Interviewer: A glutamate on one of the target's helices lies against consecutive residues of the nanobody's CDR3. The target is a DUF433 domain-containing protein from candidate division MSBL1, possibly just one domain: MSEVKGKGSKIVKNEEVLGGKPRIEGTRIGVVDIVELYSELDYHPERIATELDLRIEQVFSALQYFYEHPNEIREEMKKRRNCSKNG

The starting nanobody, numbered sequentially along its chain, is: QVQLVESGGGLVQAGGSLTLSCVASGRTDDIRSMGWFRQAPGKEREFVAAISIFRRTTNYADSVKGRFTISRDDAKNTVYLQMNSLKPEETAVYYCAAGLWLYVKRASESYHYWGQGTQVTVSS

What surrounds that glutamate?

Designer: The target's Glu36 sits among the charged Asp33, Glu40 and Arg80 and the nonpolar Leu37, Leu41 and Leu52, with loops nearby. All structures and binding effects here are a model's predictions, plausible but unmeasured.

Interviewer: What do Leu100Val and Trp101Asn do in CDR3?

Designer: Predicted affinity is lower, so the start remains the running best. Trp101 rests against the target's Glu36, Met77, Arg80 and Arg81, whereas asparagine only grazes Glu36. Val100 loses leucine's backbone hydrogen bond to Arg80. The pose shifts, gaining contacts near the target's C-terminus but losing those with its Glu51 and Leu52.

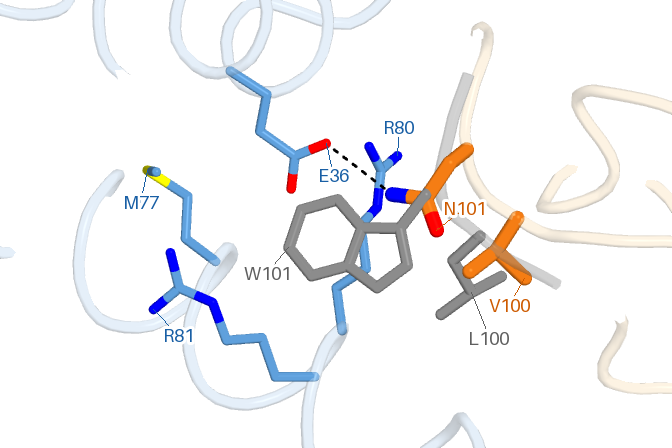
Leu100Val and Trp101Asn, with old side chains gray, new ones orange, and the target's Glu36, Met77, Arg80 and Arg81 blue. The close-ups each come from a single predicted structure, whose polar contacts are dashed; the description keeps to bonds found in a majority of the models.

Interviewer: And Arg32Tyr in CDR1 with Ile53Asp in CDR2?

Designer: That is a large predicted loss, and the model cannot place the mutant reliably. Arg32 forms a salt bridge with the target's Asp33 and a hydrogen bond to its Arg28 backbone. Tyrosine lacks the charge for that bridge, though Ile53, without steady target contact, might matter for loop shape.

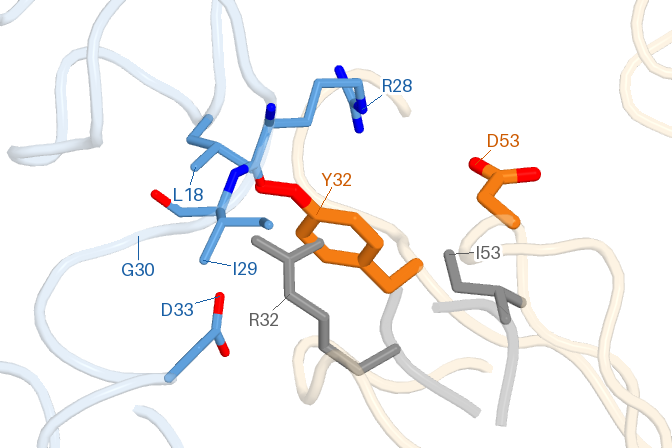
Arg32Tyr and Ile53Asp near the target's Arg28, Ile29 and Asp33.

Interviewer: How about Phe54Leu in CDR2 with Leu102Val in CDR3?

Designer: This mutant is predicted to bind better and becomes the running best. Phe54 touches the target's Arg28 and Ile29; leucine touches Ile29 and Asp33. Val102 keeps the backbone hydrogen bond to the target's Glu36 and contact with Leu37, trading Leu52 for Asp33 and Glu36. Smaller nonpolar groups may fit more snugly, but neither replacement earns separate credit.

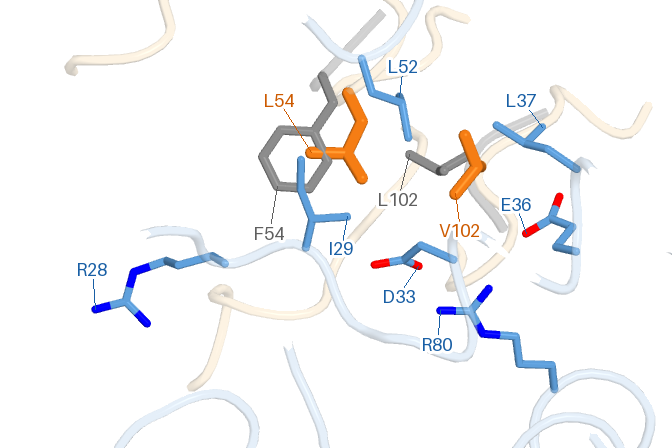
Phe54Leu and Leu102Val beside the target's Ile29, Asp33, Glu36 and Leu37.

Interviewer: What follows from Arg32Lys with Leu54Ile?

Designer: Predicted affinity is far lower, with no trustworthy pose. Lysine keeps the charge but lacks arginine's broad hydrogen-bonding group for the target's Asp33 and Arg28 backbone. Isoleucine branches earlier than leucine and may fit poorly against the target's Ile29. Either could be responsible.

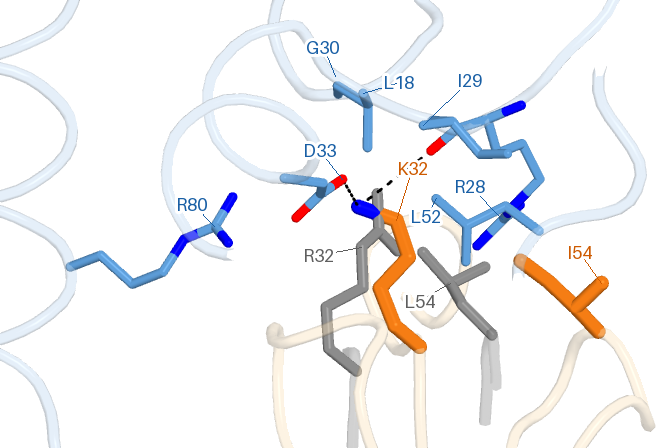
Arg32Lys and Leu54Ile near the target's Arg28, Ile29 and Asp33.

Interviewer: And Trp101Gly with Val102Leu?

Designer: The pair is predicted to diminish binding sharply. Glycine only brushes the target's Glu36 and Arg80 and loses Arg81, while the nanobody's Leu54 leaves the target's Ile29. Leu102 retains valine's contacts, so the missing ring is the likelier cause.

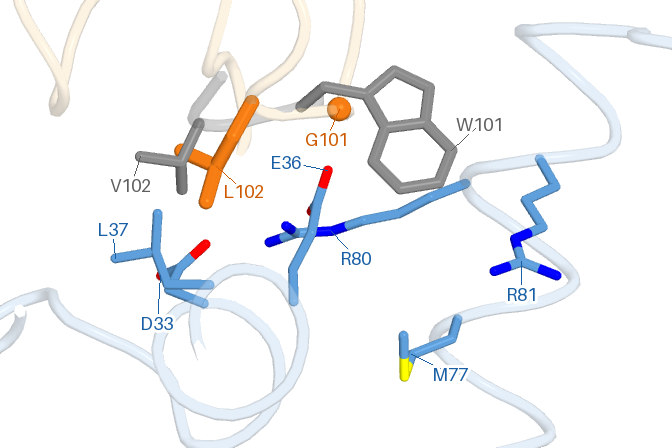
Trp101Gly and Val102Leu with the target's Glu36, Leu37, Arg80 and Arg81.

Interviewer: What about Trp101Thr with Tyr103Lys?

Designer: The predicted effect is negative. Threonine reaches the target's Glu36 and Arg80 but not Arg81. Lys103 still touches the target's Leu41 but lacks tyrosine's backbone hydrogen bond to Glu36. The nanobody's Leu54 again loses Ile29.

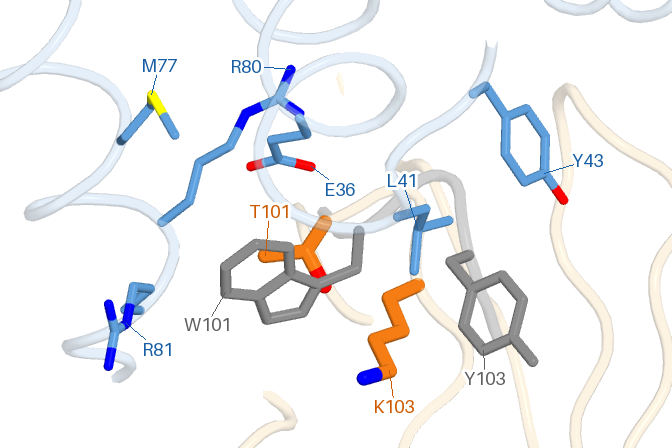
Trp101Thr and Tyr103Lys with the target's Glu36, Leu41, Arg80 and Arg81.

Interviewer: What does Leu54Lys do alone?

Designer: It is predicted to bind much worse. Lysine abandons the target's Ile29 and Asp33 and merely skims Glu51 and Leu52, while the nanobody's Val102 loses its close fit against Glu36 and Leu37. Despite the nearby acids, this spot appears to suit a nonpolar group.

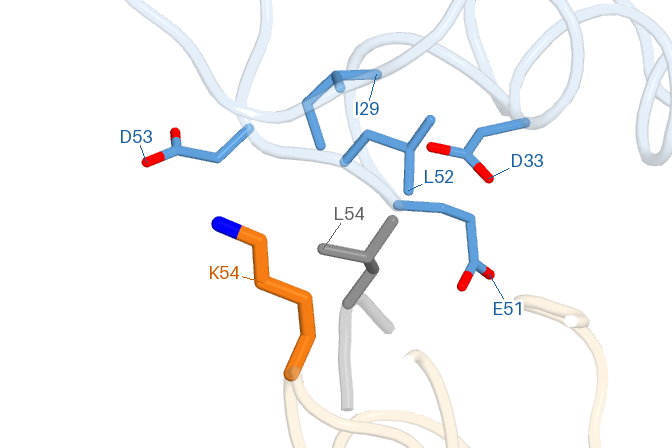
Leu54Lys among the target's Ile29, Asp33, Glu51 and Leu52.

Interviewer: And Val102Lys?

Designer: The predicted loss is large, and no dependable complex emerges. Valine nestles against the target's Asp33, Glu36 and Leu37. Lysine might seem to complement those acids, but there is probably too little room for a long, charged chain.

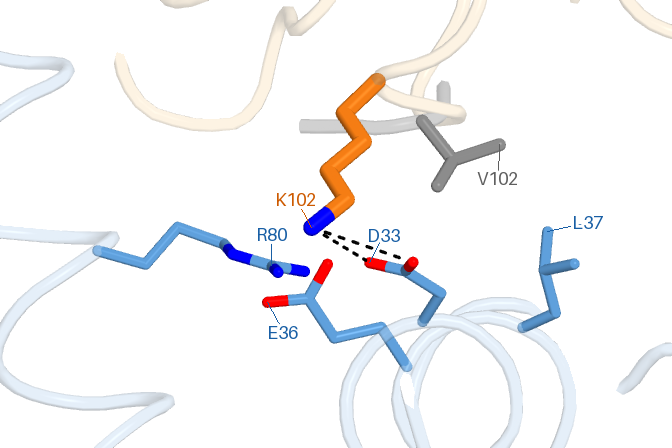
Val102Lys beside the target's Asp33, Glu36 and Leu37.

Interviewer: How does Asp29Ser fare in CDR1?

Designer: Predicted affinity is much lower. In the running best, Asp29 lies against the target's Leu18 and Arg28, forming a salt bridge with the latter. Serine keeps only the hydrogen bond to the Leu18 backbone, suggesting that aspartate's charge and bulk matter.

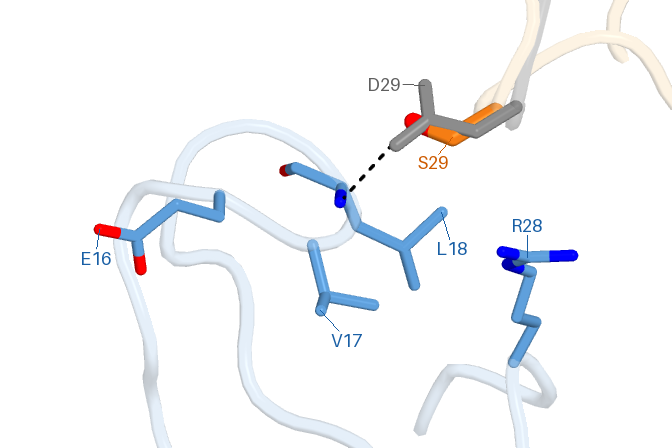
Asp29Ser near the target's Leu18 and Arg28.

Interviewer: And His112Phe, late in CDR3?

Designer: The predicted effect is strongly negative. Histidine touches the target's Cys83, and phenylalanine keeps that contact while adding Asn82, so these contacts do not explain the drop. Histidine's hydrogen bond to the target's Arg80 backbone, seen in the starting complex, is a possible clue.

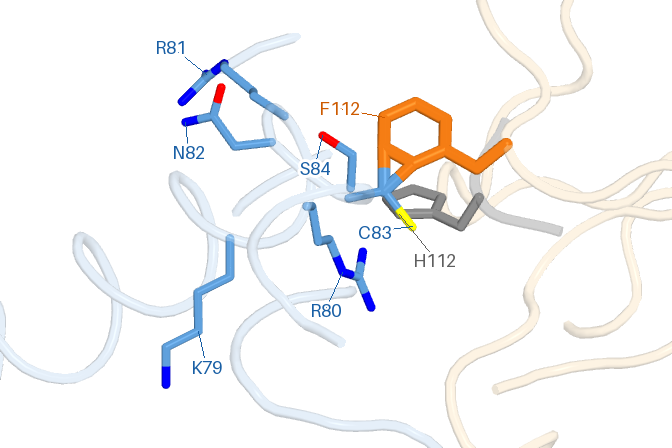
His112Phe beside the target's Arg80, Asn82 and Cys83.

Interviewer: What of Asp30Glu in CDR1 with Lys105Arg in CDR3?

Designer: Together they are predicted to boost binding, and both join the running best. Glu30 keeps the salt bridge to the target's Lys21 and adds contact with Leu18, though it nears the like-charged Glu76. Lys105 has no stable partner, whereas arginine forms salt bridges with the target's Glu36 and Glu40. Longer reach may help at either position.

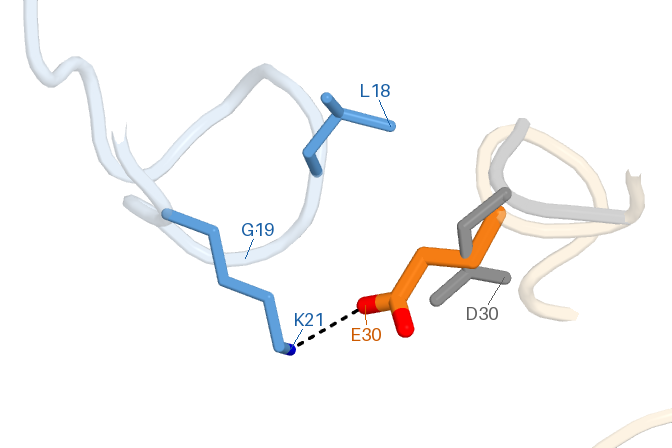
Asp30Glu with the target's Leu18, Gly19 and Lys21.

Interviewer: And Arg55Leu in CDR2?

Designer: Predicted affinity is higher, making this the running best. Arginine's salt bridge to the target's Glu51 gives way to leucine's contacts with Leu37 and Leu52. Covering that nonpolar patch is presumably worth more than an ion pair competing with water.

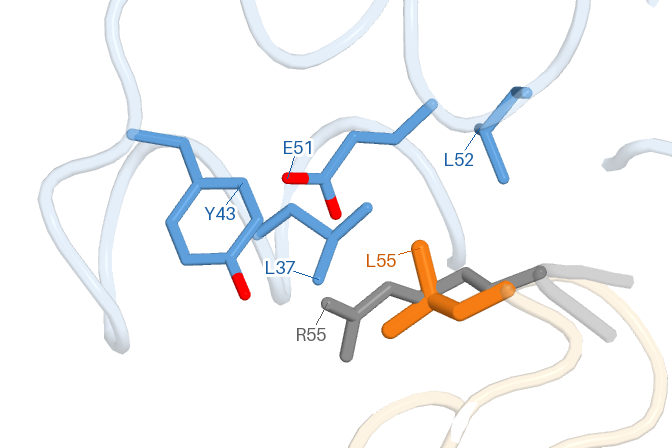
Arg55Leu near the target's Leu37, Glu51 and Leu52.

Interviewer: What happens with Trp101Ser and Tyr103Lys?

Designer: The mutant is predicted to bind worse. Serine offers a hydrogen bond to the target's Glu36 but gives up Met77, Arg80 and Arg81. Lys103 preserves tyrosine's contacts with Glu36 and Leu41 this time, which points toward the lost tryptophan.

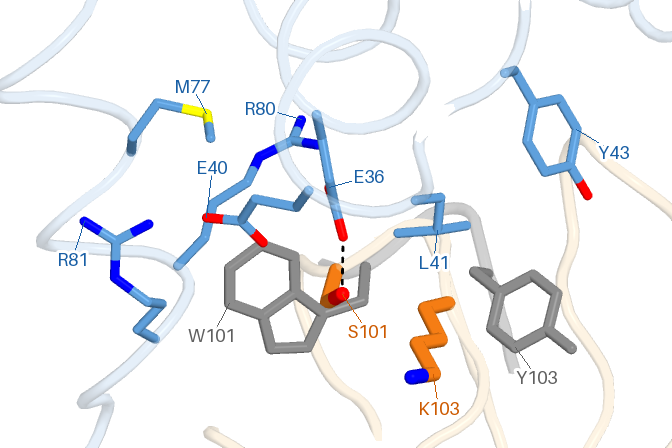
Trp101Ser and Tyr103Lys with the target's Glu36, Leu41, Met77, Arg80 and Arg81.

Interviewer: And Leu100His with Val102Ala?

Designer: That is a predicted loss. Histidine reproduces leucine's contact and backbone hydrogen bond with the target's Arg80. Alanine keeps its backbone bond to the target's Glu36 but no longer fills the space against Asp33, Glu36 and Leu37, so it is probably too small.

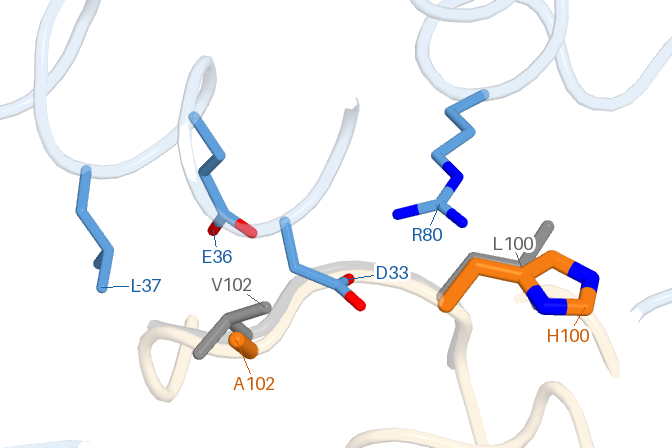
Leu100His and Val102Ala with the target's Asp33, Glu36, Leu37 and Arg80.

Interviewer: What does Trp101Tyr do?

Designer: Predicted affinity is about the same, so tryptophan stays. Tyrosine loses the target's Met77 but still covers Glu36, Arg80 and Arg81, adding a hydrogen bond to the Arg80 backbone. Since every mutant with a small residue here is predicted to bind worse, a broad aromatic face seems to be what counts.

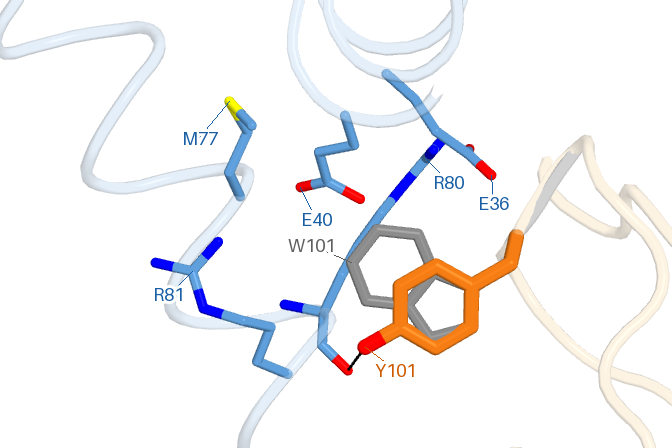
Trp101Tyr among the target's Glu36, Met77, Arg80 and Arg81.

Interviewer: And Ser33Thr in CDR1 with Glu109Gly in CDR3?

Designer: The predicted effect is neutral, and neither is kept. The nanobody's position 33 has no lasting target contact with either side chain, and position 109 only grazes the target's Cys83 and Ser84 before and after.

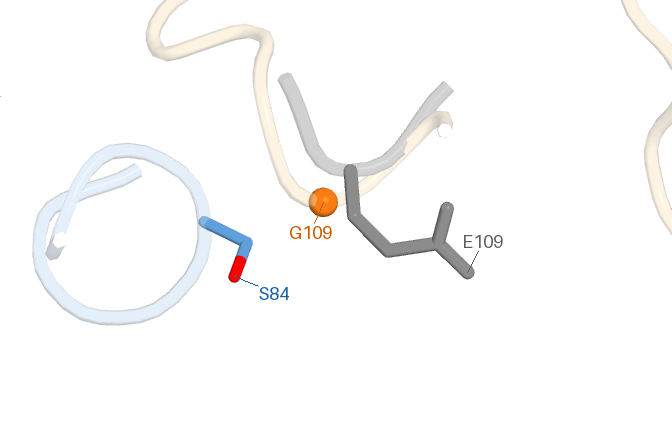
Glu109Gly near the target's Ser84.

Interviewer: Which design is best overall?

Designer: The one carrying Asp30Glu, Phe54Leu, Arg55Leu, Leu102Val and Lys105Arg. It is predicted to bind far better than the start, with a confidently modelled interface: QVQLVESGGGLVQAGGSLTLSCVASGRTDEIRSMGWFRQAPGKEREFVAAISILLRTTNYADSVKGRFTISRDDAKNTVYLQMNSLKPEETAVYYCAAGLWVYVRRASESYHYWGQGTQVTVSS

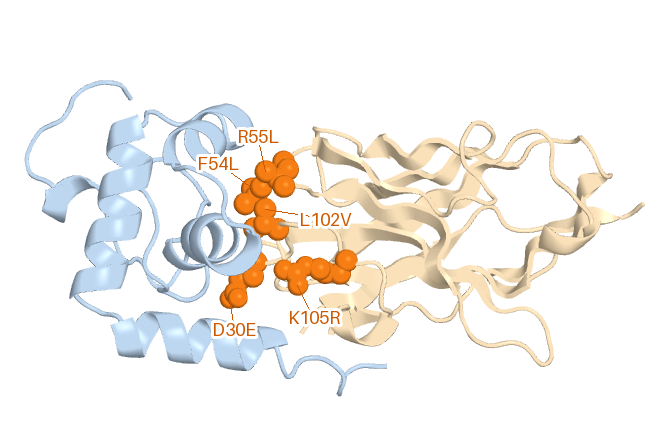
The final complex, with the target pale blue, the nanobody pale orange and side chains differing from the start as orange spheres.

Interviewer: What does this target want from a binder?

Designer: The predictions favor a nonpolar center with matched charges around it. In the nanobody, that means an aromatic ring at 101 against the target's Arg80 and Arg81, valine at 102 against its Leu37, and leucines at 54 and 55 over its Ile29, Leu37 and Leu52. Backbone hydrogen bonds from positions 100, 102 and 103 hold CDR3 to the target's Arg80 and Glu36.

Around that center, they favor Asp29 by the target's Leu18, an acid at 30 facing its Lys21, Arg32 facing its Asp33, Arg105 facing its Glu36 and Glu40, and histidine at 112, though the evidence at 30, 32 and 105 comes from paired replacements. They disfavor lysine at 54 or 102, serine at 29, phenylalanine at 112, and probably any small side chain at 101 or alanine at 102.